Client: What surface does this nanobody cover? Its target is a putative bacterial nucleic acid-binding protein containing a PIN domain.

Target: MKIVSNTGPIIALAKIGKLGLLKEIAPEVLIPLTIYRELFAKVGRESQVIDQALADFMRVTEVKEIDPVITIAIAGLDEGEKQAIALASTFSEELVLLLDDRAGRRVAQKLGFSTTGSIGVLLRLKEKGAIENVGLLLSEMRDRGYWLDDKVIEVAKRLAGEND

Starting nanobody: QVQLQESGGGLVQAGGSLRLSCAASGNILIYYIMGWYRQAPGKEREFVASITRDGYTDYADSVKGRFTISRDNAKNTVYLQMNSLKPEDTAVYYCAVEQLNDDVIPTVEEYWGQGTQVTVSS

Consultant: It covers a mostly helical patch, where the target's nonpolar Ile119, Leu123, Val155 and Leu159 are bordered by charged Arg102, Arg105, Lys151 and Arg158. Numbering is sequential along each chain, with no antibody scheme. All structures and binding effects here are computed, not measured. We compare each mutant with the template, the best design so far.

Client: The binder's Leu100, in CDR3, rests against target Ile119 and Leu159. What affinity change is expected for Leu100Pro?

Consultant: A large predicted decrease. Proline keeps both contacts and adds Val155, but its short ring may fill the space poorly or strain the loop.

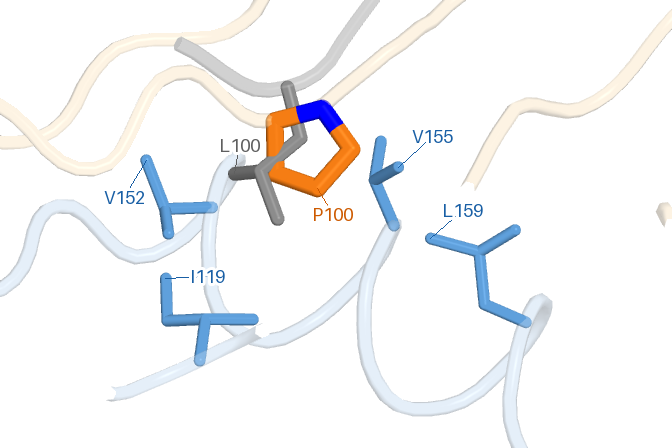
Leu100Pro beside target Ile119, Val155 and Leu159, with the old side chain gray, the new one orange and target residues blue. These views use one predicted model apiece and draw its polar contacts as dashes; the text counts only contacts that most of the models share.

Client: In CDR3, Asp102 hydrogen-bonds to the target backbone from Gly117 to Gly120, and Asp103 to that of Arg102. How does Asp102Thr/Asp103Tyr change binding?

Consultant: It erodes predicted binding severely. The model cannot place this mutant reliably. Lost hydrogen bonds are a plausible cause, though the two swaps cannot be separated.

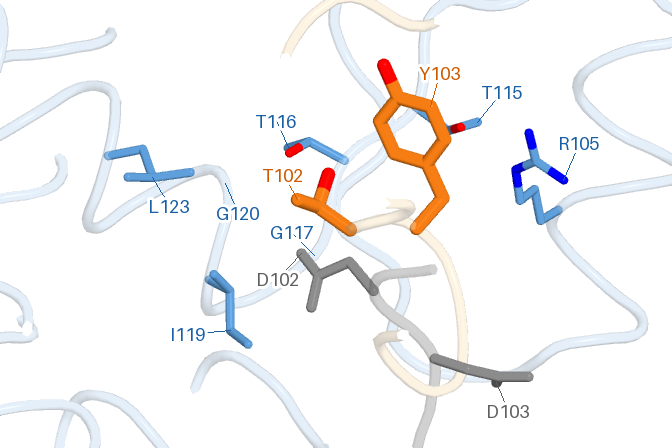
Asp102Thr/Asp103Tyr with target Arg105, Gly117, Ile119 and Gly120.

Client: CDR3's Asn101 touches target Arg102. Where does Asn101Phe stand?

Consultant: About level with the template, in the prediction. Phenylalanine still meets Arg102, which gains bonds to binder Asp103 and Thr107, while binder Tyr31 loses target Leu159. These shifts may cancel.

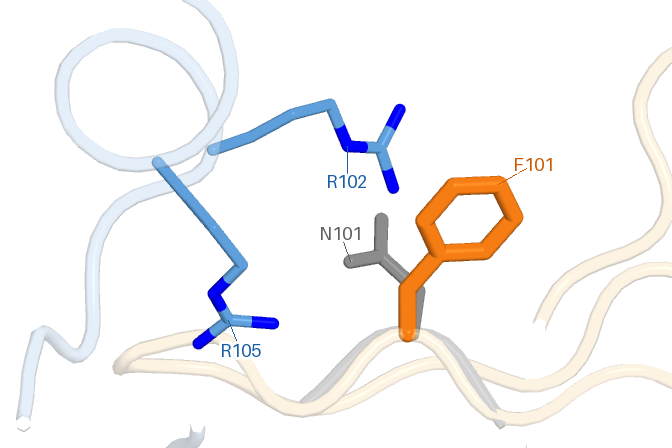
Asn101Phe near target Arg102 and Arg105.

Client: Tyr31, in CDR1, contacts target Gly120, Leu123 and Leu159. How does Tyr31Glu/Asp102Ile bind, changing it along with that hydrogen-bonding aspartate?

Consultant: More weakly than the template, the model predicts. Glutamate keeps only Leu123, and isoleucine touches target Gly117 and Ile119 without hydrogen bonds. Either loss could matter.

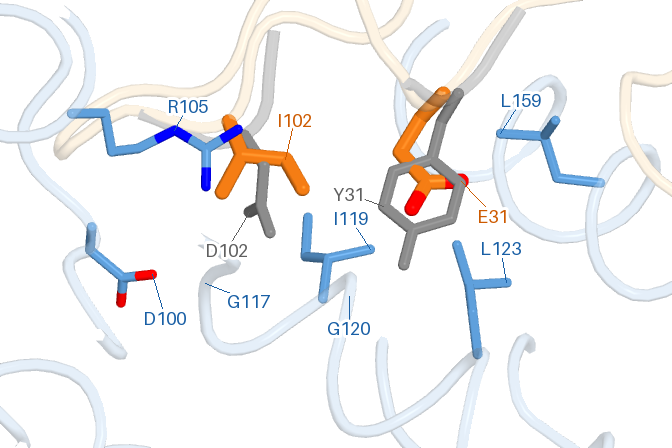
Tyr31Glu/Asp102Ile with target Gly117, Ile119, Gly120 and Leu123.

Client: CDR1's Ile33 lies against target Arg158 and Leu159, and CDR2's Asp54 sits near the like-charged target Glu127. What is expected of Ile33Lys/Asp54Thr?

Consultant: A large drop in predicted affinity. No dependable pose emerges. Lysine might be repelled by Arg158, but neither swap is tested alone.

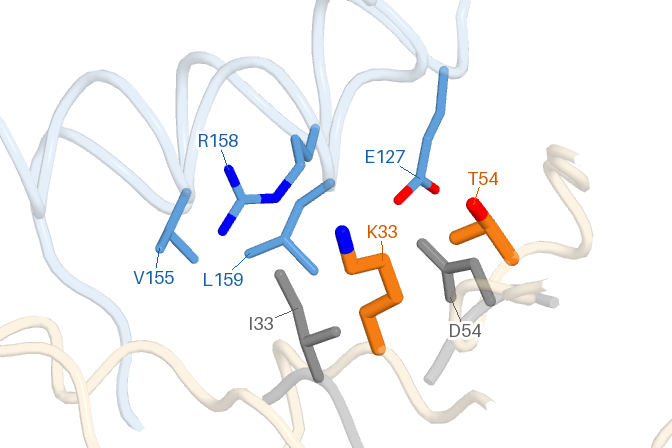
Ile33Lys/Asp54Thr with target Glu127, Arg158 and Leu159.

Client: How does Leu100Ala, at the leucine touching target Ile119 and Leu159, affect binding?

Consultant: It sharply weakens modelled binding. The pose becomes uncertain. As with proline, there is probably too little side chain to fill this nonpolar space.

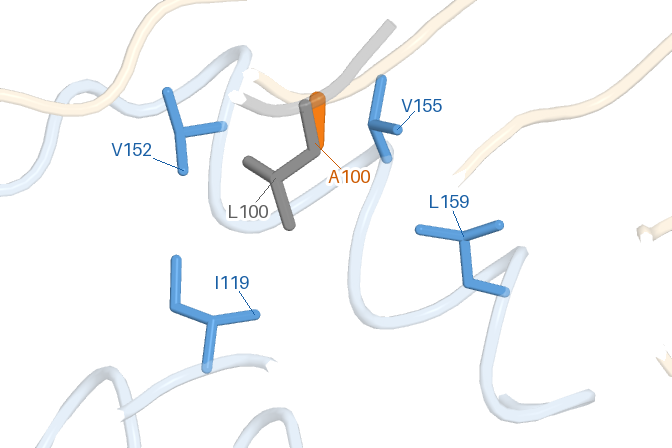
Leu100Ala beside target Ile119, Val152, Val155 and Leu159.

Client: Where does Asp102Phe stand, replacing the aspartate bonded to target Gly117 through Gly120?

Consultant: Far behind the template, as computed. Phenylalanine keeps a main-chain bond to target Arg105 and touches Ile119 and Gly120, but the bonds to that stretch vanish. Backbone NH groups at a helix start favor a carboxylate partner, which likely explains the loss.

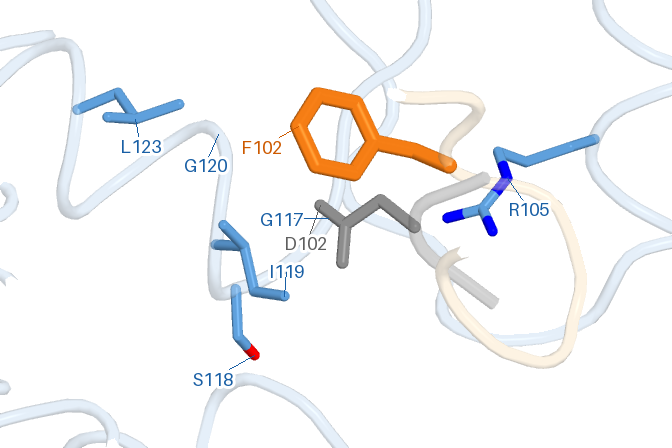
Asp102Phe with target Arg105 and Gly117 through Gly120.

Client: CDR3's Val104 touches target Asp100 and shares a backbone hydrogen bond with it. How does Val104Glu compare?

Consultant: It is predicted to bind more tightly, and becomes the template. Glutamate keeps the same contacts, while binder Asp103 leaves the like-charged target Asp101 and forms salt bridges with target Arg102 and Arg105. The benefit may therefore come through this neighbor.

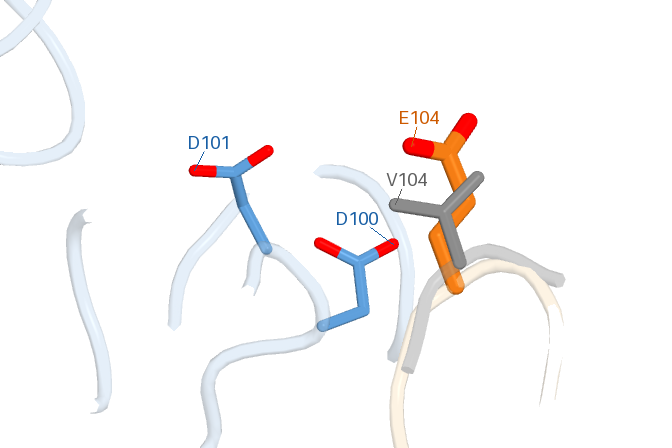
Val104Glu near target Asp100 and Asp101.

Client: CDR3's Pro106 nestles against target Ile119, Leu148 and Val152, while Leu100 meets Ile119 and Leu159. What is the expected change for Leu100Phe/Pro106Gln?

Consultant: A steep predicted decrease. The model finds no trustworthy placement. Phenylalanine might crowd the site, or polar glutamine might suit it poorly.

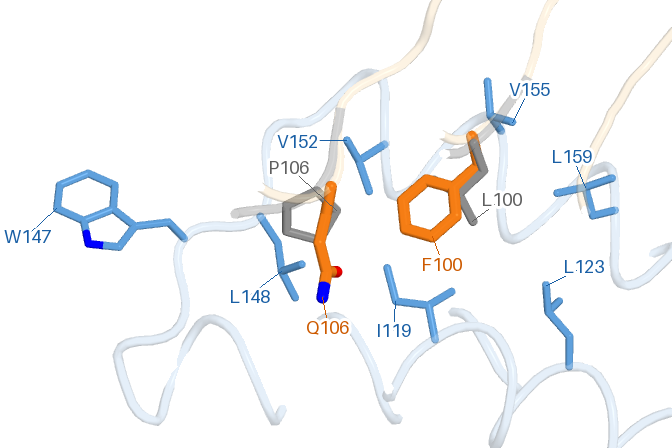
Leu100Phe/Pro106Gln laid onto the earlier pose, with target Ile119, Leu148, Val152 and Leu159.

Client: What does Ile33Lys/Asp102Asn do, altering the contact with target Arg158 and Leu159 and the bonds around Gly117?

Consultant: It greatly erodes predicted binding. Its position on the target is unresolved. Asparagine lacks aspartate's charge, but Ile33Lys also appears in an earlier poor mutant, so either could be responsible.

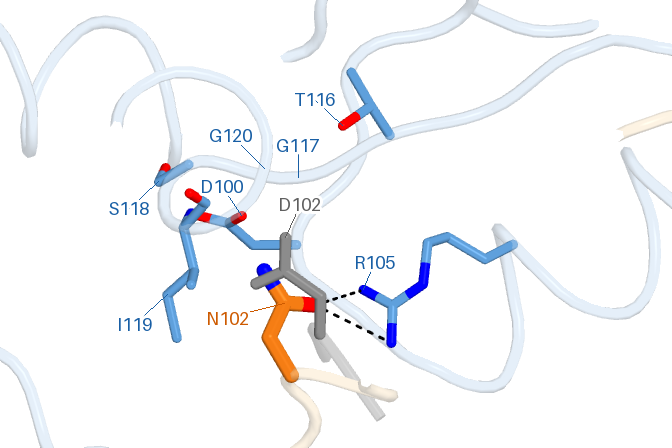
Asp102Asn with target Arg105 and Gly117 through Gly120.

Client: CDR1's Tyr32 only grazes target Leu159. Where does Tyr32Asn rank?

Consultant: Roughly even with the template in the model. Asparagine is just as peripheral, so this side chain probably contributes little.

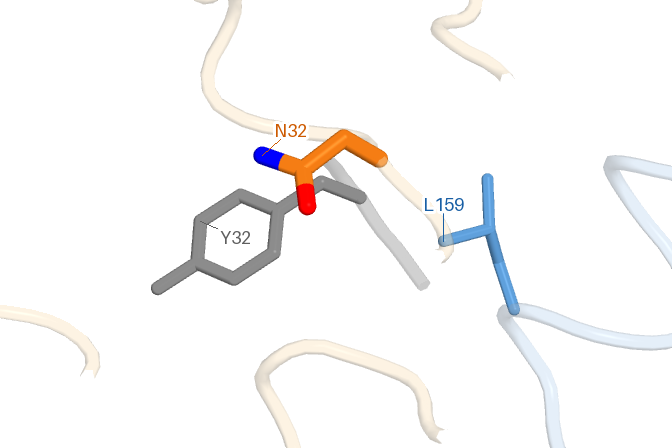
Tyr32Asn near target Leu159.

Client: The template's Asn101 hydrogen-bonds to target Arg105. How does Asn101Trp bind?

Consultant: Much as the template does, by prediction. Tryptophan trades that bond for contact with target Arg102, which also bonds to binder Thr107. As with phenylalanine, a ring seems to fit without benefit.

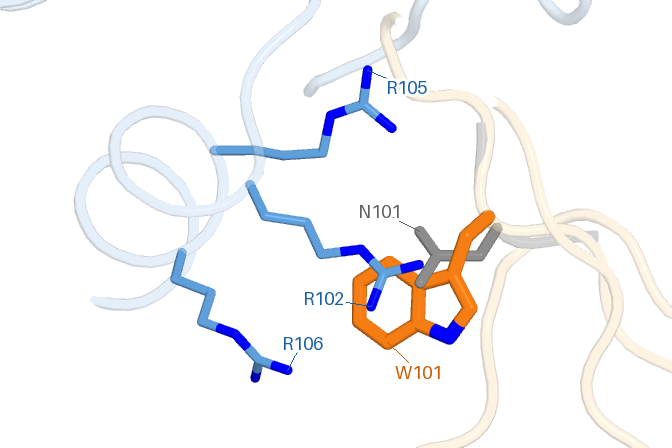
Asn101Trp with target Arg102, Arg105 and Arg106.

Client: With Tyr31 against target Gly120, Leu123 and Leu159, and Tyr32 skimming Leu159, what should Tyr31Leu/Tyr32Asn do to affinity?

Consultant: The model predicts an increase, so both swaps join Val104Glu in the template. Leu31 touches only Leu123, but binder Leu100 gains target Val155 and Ala156, and binder Leu29 reaches target Arg102, which loses its bridge to Asp103. Since Tyr32Asn alone changes little, leucine probably drives the gain, perhaps by letting nearby residues settle closer.

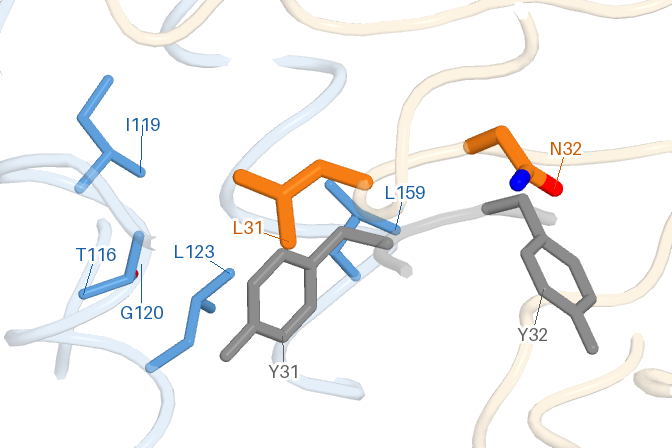
Tyr31Leu/Tyr32Asn with target Gly120, Leu123 and Leu159.

Client: How does Leu31Thr, at that contact with target Leu123, change binding?

Consultant: It reduces predicted binding. Threonine merely brushes Leu123 and Leu159, and a hydrogen bond from binder Ser50 to target Arg158 does not compensate. Threonine is probably too short and polar here.

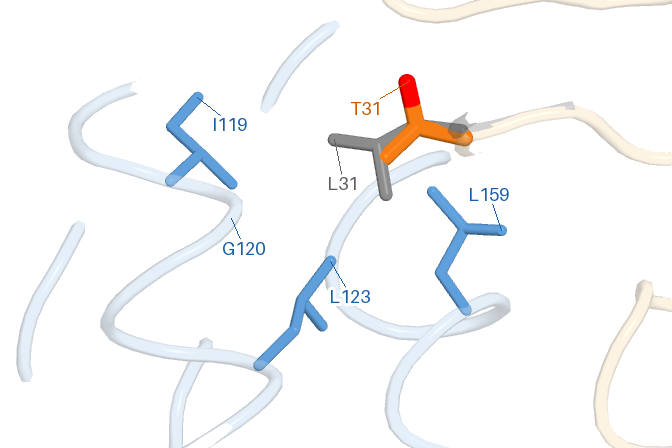
Leu31Thr near target Leu123 and Leu159.

Client: Asp102 still bonds to target Gly117 through Gly120. Where does Asp102Phe stand on this template?

Consultant: Far behind in the prediction. The ring touches target Arg105, Gly117, Ile119 and Gly120, but only the main-chain bond to Arg105 survives, and binder Leu100 loses Val155 and Ala156. Bulk again seems no substitute for the carboxylate.

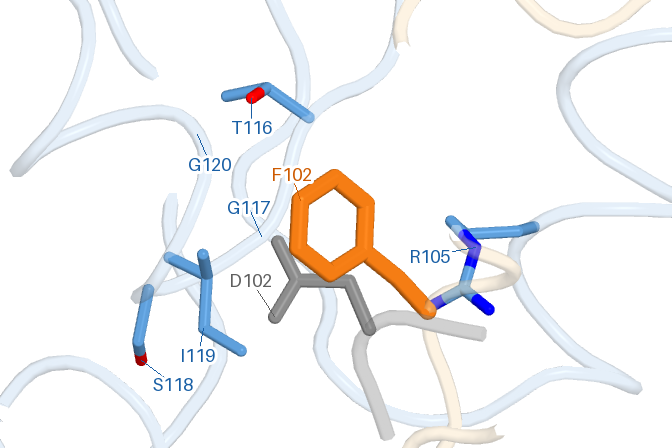
Asp102Phe on the updated template, with target Arg105 and Gly117 through Gly120.

Client: CDR2's Tyr56 lies over target Ala160 and Gly161, and CDR3's Glu109 forms a salt bridge with target Arg102. How does Tyr56Arg/Glu109Phe bind?

Consultant: Far more weakly, as modelled. The binder shifts, arginine keeps only Gly161, and phenylalanine finds no lasting partner. The lost salt bridge may contribute, though neither swap is isolated.

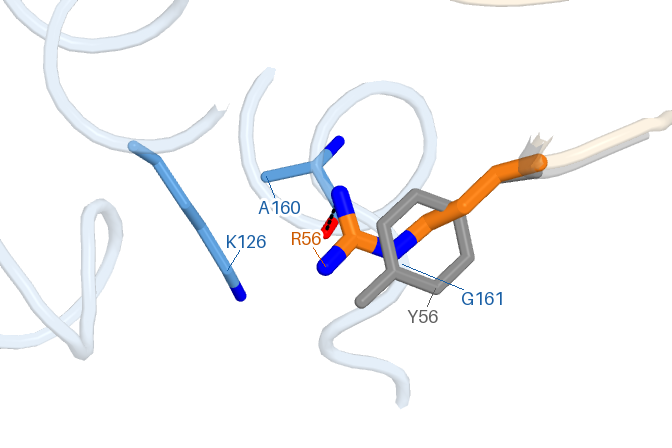
Tyr56Arg with the old binder laid onto the new pose, near target Lys126, Ala160 and Gly161.

Client: Which design is best overall?

Consultant: Tyr31Leu/Tyr32Asn/Val104Glu, predicted to bind far better than the start, with a confidently modelled interface.

Its sequence: QVQLQESGGGLVQAGGSLRLSCAASGNILILNIMGWYRQAPGKEREFVASITRDGYTDYADSVKGRFTISRDNAKNTVYLQMNSLKPEDTAVYYCAVEQLNDDEIPTVEEYWGQGTQVTVSS

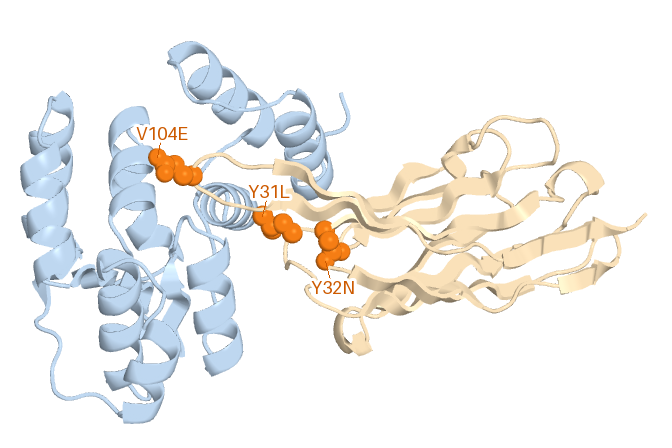
The final complex, target pale blue and binder pale orange, with the changed side chains as orange spheres.

Client: So what does this target want from a binder?

Consultant: The predictions favor a CDR3 with aspartate at 102, bonding to the target backbone from Gly117 to Gly120, and leucine at 100, filling the space among target Ile119, Val155, Ala156 and Leu159. They prefer leucine at binder position 31 and glutamate at 104, while positions 32 and 101 tolerate the swaps tried.

Binder Ile33, Tyr56 and Pro106 supply nonpolar contact, and Asp103 and Glu109 pair with target arginines. They look worth keeping, though each is changed only alongside another swap. The predictions argue against shrinking Leu100, putting threonine at 31, or trading Asp102's hydrogen bonds for hydrophobic bulk.